Q: How does an antibody cover a surface where acidic and basic side chains lie among aromatic and aliphatic ones, when burying an unpaired charge is costly? The target is the UPF0248 protein YN1551_2990 from Saccharolobus islandicus.

Target sequence: MKIKDAVNMIRWEYREKIDDYVIIIIDRLTENGLKEISFSELDAVDNNYLYLKSEENTVIPLHRVLMIKRKSDNALIWKR

Starting antibody Fv: VH: QVQLVQSGAEVKKPGSSVKVSCKASGYTFHSYIRSWVRQAPGQGLEYLGYITPIDGTTNYNDKFKGRVTITADKSTSTAYMELSSLRSEDTAVYYCARSARFGKFKSFRVWGQGTMVTVSS VL: DVVMTQSPLSLPVTLGQPASISCRSSQSLNGDVGLTVLYWFQQRPGQSPRRLIYKVSNDNSGVPDRFSGSGSGTDFTLKISRVEAEDVGVYYCMQSLQSPPTFGQGTKLEIK

Folding the sequences together gives this model.
């Protein structure tokens, strides 16, 4: 399953619990080189980018996405 | 609290160069894209280019390619814009602005106070 | 380059009345997922630009709710429902979908 399809499936299927889902990306500025992005921050996704809701208008390349997790049980939902 | 503080006004002769600084403060660790925009007196806004300070990647508006050089010093959180071969039509206020570090799109969320550069003989 | 055309260029308005500023792009600003990268900036006299609206219709925090943006494709509008004295200045639209980012010519809002 492509990352775009996985993201859209989660936004639809788990919309009532969307805060329990996170995207893990590569981010060289963090201590461990990774960053969590809550699905509640997500505005849209296309074939190339994640689009965040923030006023910074953050757009993250999909190639930085490593996995999607559920916070409550640490389940691996999707990986690259 | 995030602020971009620019260097002071400059008066230059035609043919010379100017280098304007833009220091980030209020949030000490930023790798955000720094862009430069200018505004001639009584005129609109014109984009010059940007730098991504993490890796030094630059992109310049083709109108200014060859005359503009944008640099960054991560240790001082300062970006610089140098414009060479100055002409009287380069008289303008020069602004720095900040956009998201991952962003493909320049959002210009935060602006510096501007630096007046006057080019006259 | 994408050309951004604003109308009117000069907008005298009576205090408390609505104002409307139009912005037209030379190309559609609809992105790959319909996400439109169009911004509005305010420049008060003697100040640097300040972003008011991001992605067509989203007010920046601290922006009064009397400001609103709308539009799609090539046609966009900034509205001020009730003009106040502090709203005097020049308003710019900007597209950032295509490189380089480009600004409209500006609309000077004045109190008459």

A: It has to match shape and charge together. Everything said here about structures and binding comes from computed predictions, not measurements. Numbering runs sequentially along each chain and follows no antibody scheme. The start, our first working design, has no reliable placement on the target.

Q: What does heavy-chain Y32K in CDR-H1 do?

A: It ranks just as poorly as the start and is dropped. With either the aromatic ring or the flexible cation, the placement is too uncertain to assign contacts.

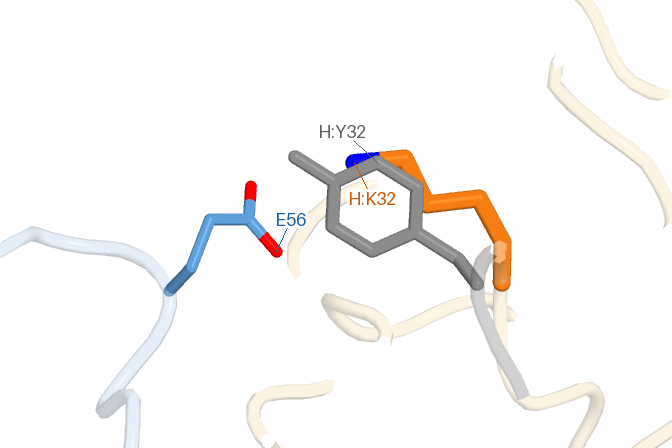
Heavy-chain Y32K is shown with target Glu56, with the old side chain gray, the new one orange and the target blue. These views use one predicted model apiece and draw its polar contacts as dashes; the text goes by what most predictions agree on, which may be fewer bonds.

Q: And heavy-chain A100P in CDR-H3?

A: The ranking is unchanged, so alanine stays. Proline restricts a loop's backbone, but no dependable pose emerges.

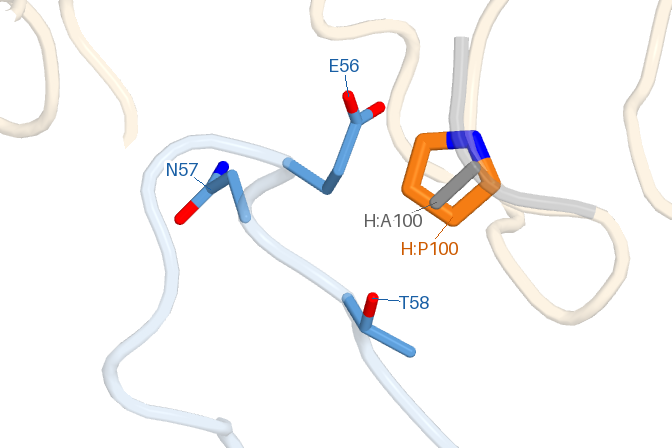
Heavy-chain A100P is shown with target Glu56, Asn57 and Thr58.

Q: What about light-chain D32H in CDR-L1?

A: It comes out level with the start and is set aside. Removing this negative charge leaves the docking unresolved.

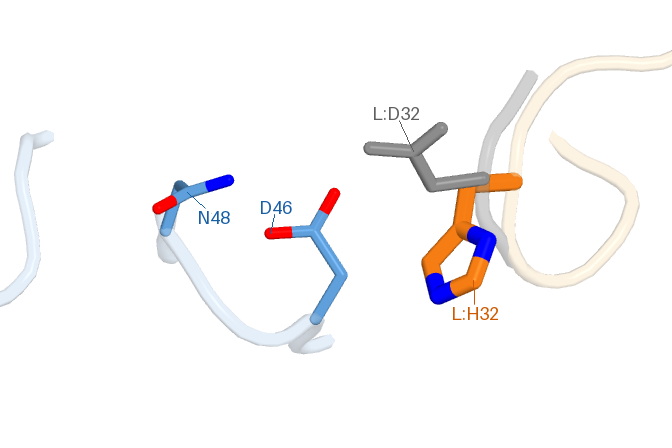
Light-chain D32H appears with target Asp46 and Asn48.

Q: How does heavy-chain R109N in CDR-H3 fare?

A: It ranks no better and no worse, so arginine remains. The shorter, neutral amide gives no trustworthy interface either.

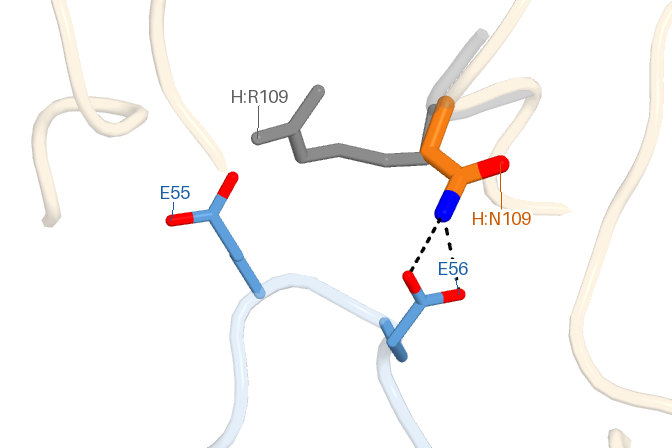
Heavy-chain R109N is drawn with target Glu55 and Glu56.

Q: Suppose heavy-chain R101N and F102Y in CDR-H3 join light-chain V33F in CDR-L1?

A: The variant ties with the start, which remains the working design. There are still no reliable contacts to interpret.

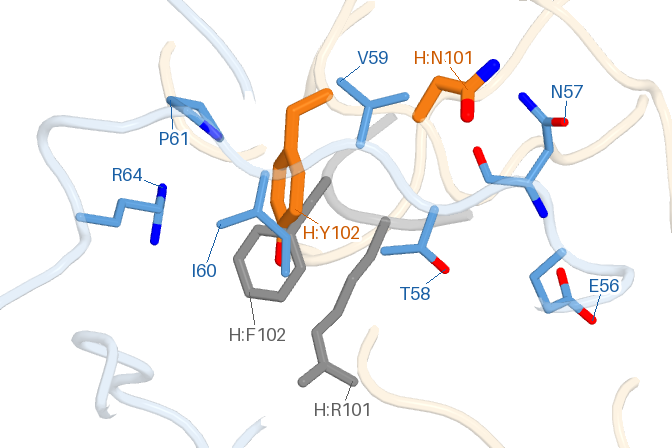
Heavy-chain R101N and F102Y appear with target Glu56 through Pro61 and Arg64.

Q: What of heavy-chain G103W in CDR-H3 with light-chain Y54T in the framework?

A: The ranking stays equally poor, and neither is kept. Adding a ring on one chain and removing one from the other does not settle the pose.

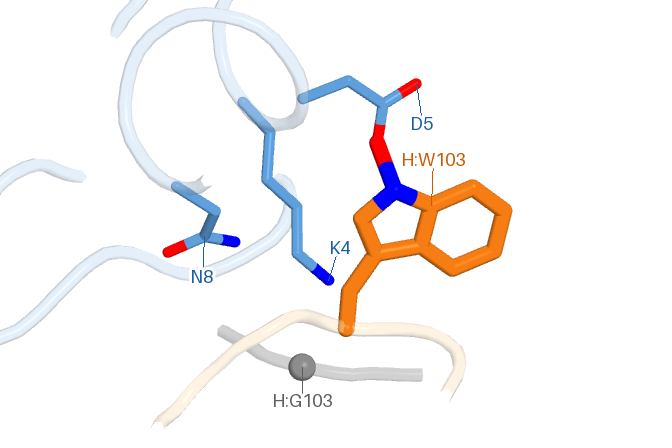
Heavy-chain G103W is shown with target Lys4, Asp5 and Asn8, the old binder overlaid on the new pose.

Q: And heavy-chain I54D in CDR-H2 with light-chain D59R in CDR-L2?

A: This pair ranks slightly better and enters the working design. A pose now emerges, with heavy-chain Asp54 grazing target Leu29 and light-chain Arg59 grazing target Glu55. Replacing an acid with a base near that glutamate may help, but the contacts are faint and neither substitution is tested alone.

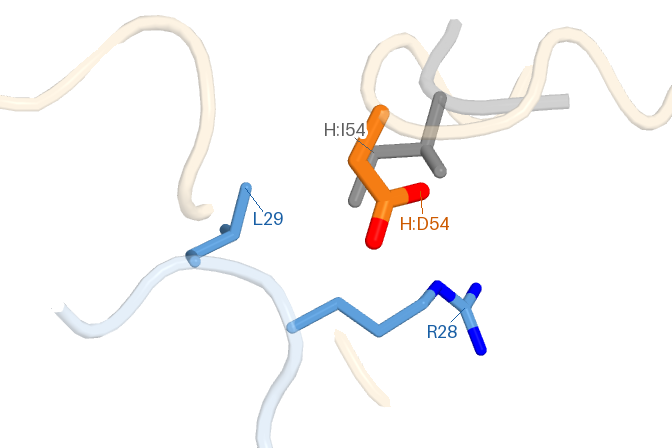
Heavy-chain I54D is drawn with target Arg28 and Leu29.

Q: What happens with heavy-chain S107G in CDR-H3 and light-chain V33Y in CDR-L1?

A: The variant ranks worse and is dropped. Beforehand, heavy-chain Ser107 rests against target Glu56, and light-chain Val33 against target Asp46 and Tyr51. Afterward, the placement is uncertain again. Glycine may loosen its loop, or tyrosine may be too large for valine's space.

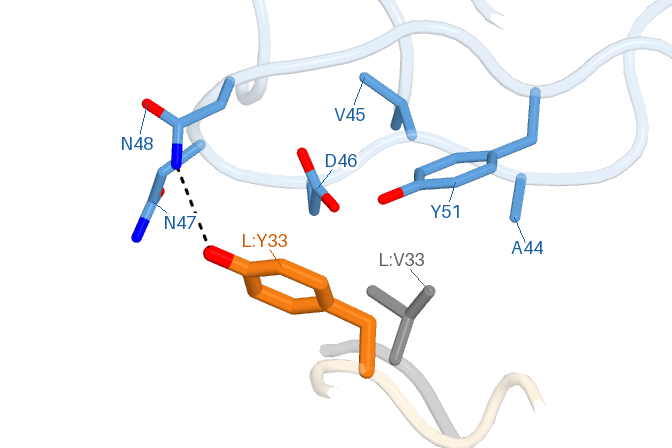
Light-chain V33Y appears with target Ala44 through Asn48 and Tyr51.

Q: How about heavy-chain R34I in CDR-H1, heavy-chain F102Y in CDR-H3 and light-chain V37F in CDR-L1?

A: Together they are predicted to strengthen binding, and all carry forward. Heavy-chain Phe102 lies against target Ile60, Pro61 and Arg64. Tyrosine covers target Val59 and Pro61 and hydrogen-bonds to Arg64, plausibly suiting a nonpolar patch with a polar edge. Heavy-chain position 34 has no consistent contact either way, and light-chain position 37 loses a faint one with target Asn57.

Contacts shift elsewhere too: light-chain Arg51 gains a hydrogen bond to target Asn57, and light-chain Asp32 no longer sits near the like charge of target Asp46. No single substitution can take the credit.

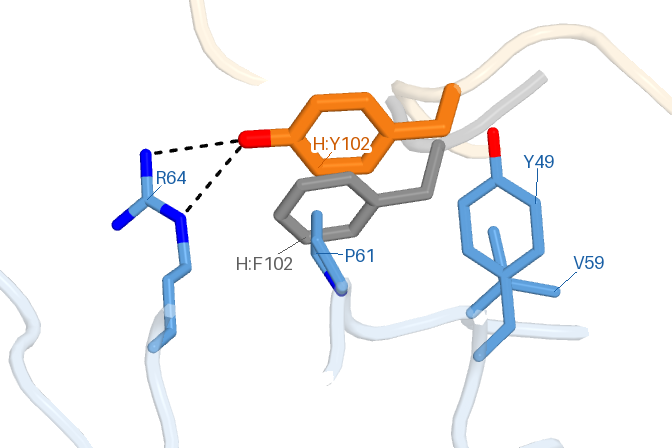
Heavy-chain F102Y is shown with target Tyr49, Val59, Pro61 and Arg64, the old binder overlaid on the new pose.

Q: What does heavy-chain H30I in CDR-H1 do?

A: It comes out ahead in the prediction and is kept. Histidine only brushes target Leu29, whereas isoleucine nestles against it. A branched hydrocarbon is probably a better partner for leucine than a polar ring is.

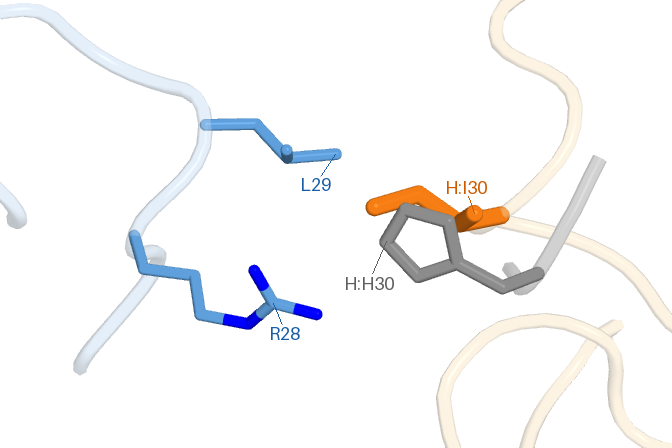
Heavy-chain H30I is drawn with target Arg28 and Leu29.

Q: And heavy-chain A100H in CDR-H3?

A: It is predicted to bind worse, so alanine stays. Alanine skims target Glu56, Asn57 and Thr58, while histidine presses on Thr58 alone. The contacts do not explain the loss, though the space may favor a small side chain.

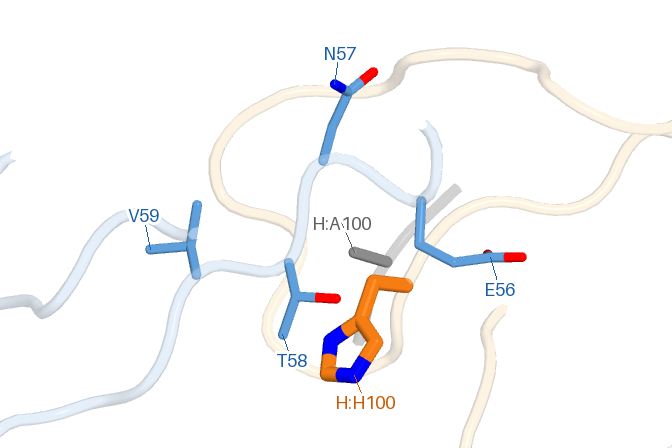
Heavy-chain A100H appears with target Glu56 through Val59.

Q: What about heavy-chain D54E in CDR-H2, heavy-chain A100S in CDR-H3 and light-chain N60S in CDR-L2?

A: This combination comes out behind in the prediction and is discarded. Heavy-chain Asp54 by now forms a salt bridge with target Arg28, which glutamate only grazes, suggesting that length matters as well as charge. Both serines make faint contacts much like their predecessors. Heavy-chain Tyr102 also loses its hydrogen bond to target Arg64, so the cause is not isolated.

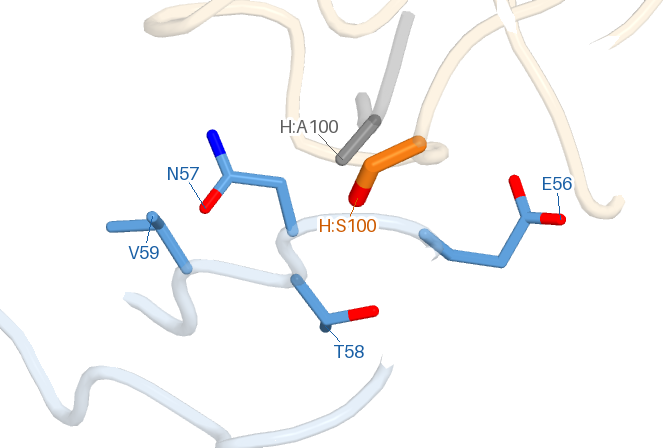
Heavy-chain A100S is shown with target Glu56 through Val59.

Q: How does light-chain G31L in CDR-L1 fare?

A: It is predicted to boost binding and joins the working design. Glycine has no lasting contact, while leucine leans on target Tyr51, taking over from light-chain Val33. Covering that ring with a larger hydrocarbon probably helps. Light-chain Tyr39 also gains a hydrogen bond to target Asn57, although heavy-chain Arg101 now lies near another positive charge, target Arg28.

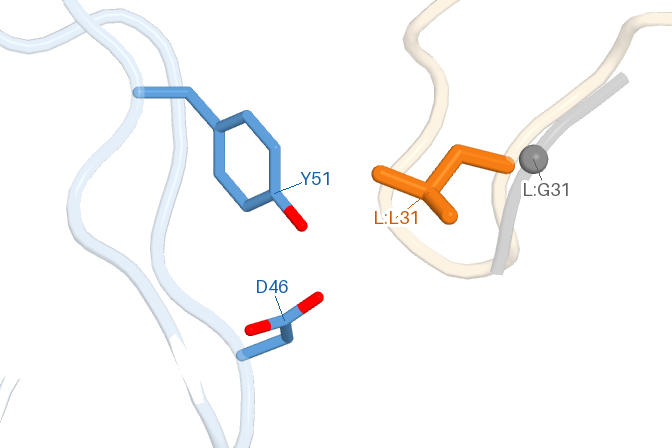
Light-chain G31L is drawn with target Asp46 and Tyr51.

Q: Suppose heavy-chain F105L in CDR-H3 is paired with light-chain N60S in CDR-L2?

A: That variant ranks far worse, and neither substitution is kept. Heavy-chain Phe105 spans target Tyr49, Tyr51 and Val59, whereas leucine meets Asn57 and Val59 and leaves both tyrosines. Light-chain Asn60 sits against target Glu55, which serine hardly reaches. The hydrogen bond from heavy-chain Tyr102 to target Arg64 also disappears. Lost aromatic packing is a plausible cause, but either substitution could contribute.

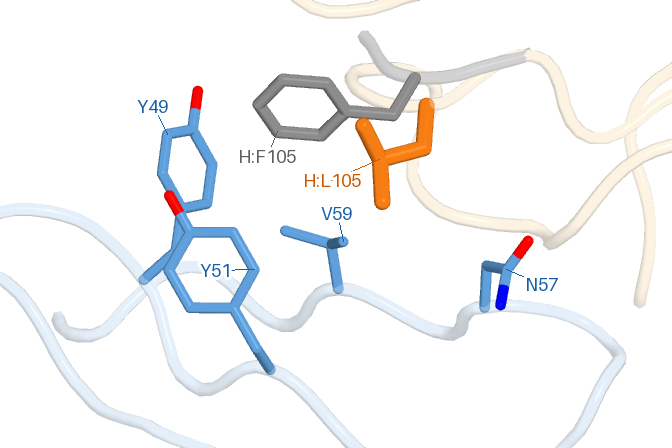
Heavy-chain F105L appears with target Tyr49, Tyr51, Asn57 and Val59.

Q: What of heavy-chain Y102F, K104P and F105L, all in CDR-H3?

A: They are predicted to weaken binding, so the working design stands. Heavy-chain Phe102 keeps tyrosine's packing and adds target Tyr49, but lacks the hydroxyl and the hydrogen bond to target Arg64. Heavy-chain Lys104 lies along target Tyr49, while proline merely brushes target Tyr51. Leucine again leaves both target tyrosines. Any of these losses could matter.

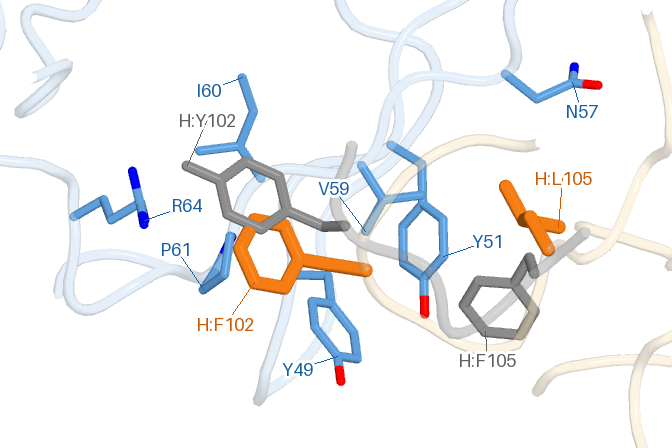
Heavy-chain Y102F and F105L are shown with target residues including Tyr49, Tyr51, Val59, Pro61 and Arg64.

Q: And heavy-chain Y102W in CDR-H3 with light-chain K55L and N60H in CDR-L2?

A: The set is predicted to diminish binding and is dropped. Tryptophan contacts target Ile25, Ile60, Pro61 and Arg64 without tyrosine's hydrogen bond. Light-chain Lys55 forms a salt bridge with target Asp43 and a hydrogen bond to the backbone of target Leu52. Leucine's side chain can make neither and just skims target Asn57. Histidine meets target Glu55 more loosely than asparagine does. The lost polar pairings together may account for the result.

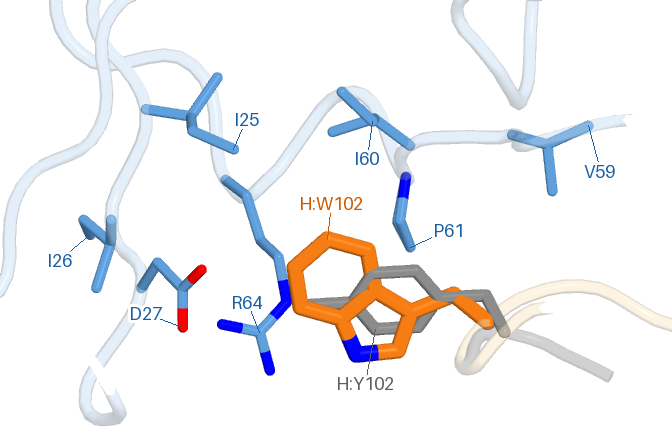
Heavy-chain Y102W is drawn with target residues including Ile25, Val59, Ile60, Pro61 and Arg64.

Q: What does heavy-chain K104Y in CDR-H3 do?

A: It is predicted to bind far worse, so lysine stays. Lysine lies against target Tyr49, but tyrosine finds no stable partner. Heavy-chain Tyr102 loses its hydrogen bond to target Arg64, heavy-chain Arg109 its packing with target Glu56, and light-chain Leu35 its packing with target Asp43. Such scattered losses suggest that the ring disturbs how the antibody sits.

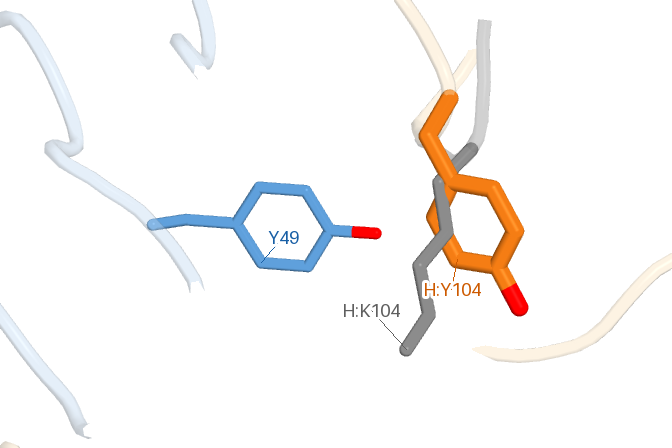
Heavy-chain K104Y appears with target Tyr49.

Q: Which design ranks best overall?

A: It carries heavy-chain H30I, R34I, I54D and F102Y with light-chain G31L, V37F and D59R. It ranks far better than the start, and its interface is predicted with moderate confidence.

Its sequence: VH: QVQLVQSGAEVKKPGSSVKVSCKASGYTFISYIISWVRQAPGQGLEYLGYITPDDGTTNYNDKFKGRVTITADKSTSTAYMELSSLRSEDTAVYYCARSARYGKFKSFRVWGQGTMVTVSS VL: DVVMTQSPLSLPVTLGQPASISCRSSQSLNLDVGLTFLYWFQQRPGQSPRRLIYKVSNRNSGVPDRFSGSGSGTDFTLKISRVEAEDVGVYYCMQSLQSPPTFGQGTKLEIK

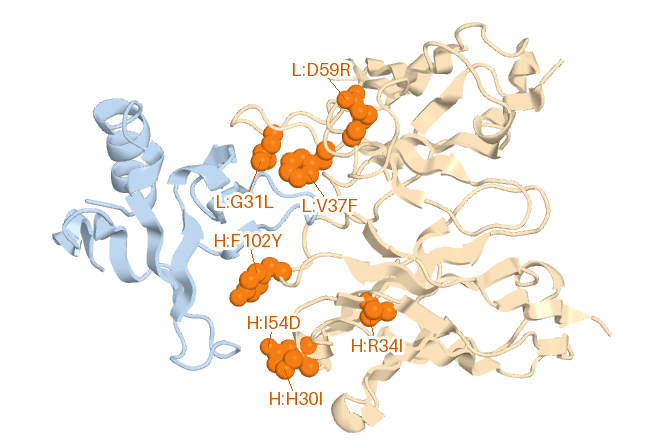
The whole final complex shows the target in pale blue and the binder in pale orange, with side chains that differ from the start as orange spheres.

Q: So what does this target want from a binder?

A: The predictions favor nonpolar packing bordered by matched charges. On the target's strands, they favor heavy-chain Tyr102 to cover target Val59 and Pro61 and hydrogen-bond to Arg64, a flexible heavy-chain Lys104 along target Tyr49, and an aromatic heavy-chain Phe105 against target Tyr49 and Tyr51. The gains traced to single substitutions are both aliphatic: heavy-chain Ile30 on target Leu29 and light-chain Leu31 on target Tyr51.

Around these, the best model pairs the short acid of heavy-chain Asp54 with target Arg28, and light-chain Lys55 with target Asp43. Heavy-chain Arg98, Arg101 and Arg109 meet the target acids Asp27, Glu55 and Glu56, though no variant establishes their individual worth.

The predictions argue against tyrosine at heavy-chain position 104 and histidine at heavy-chain position 100. Less certainly, because those substitutions come in groups, they also disfavor losing the ring at heavy-chain position 105, the hydroxyl at heavy-chain position 102, or the salt bridges to target Arg28 and Asp43.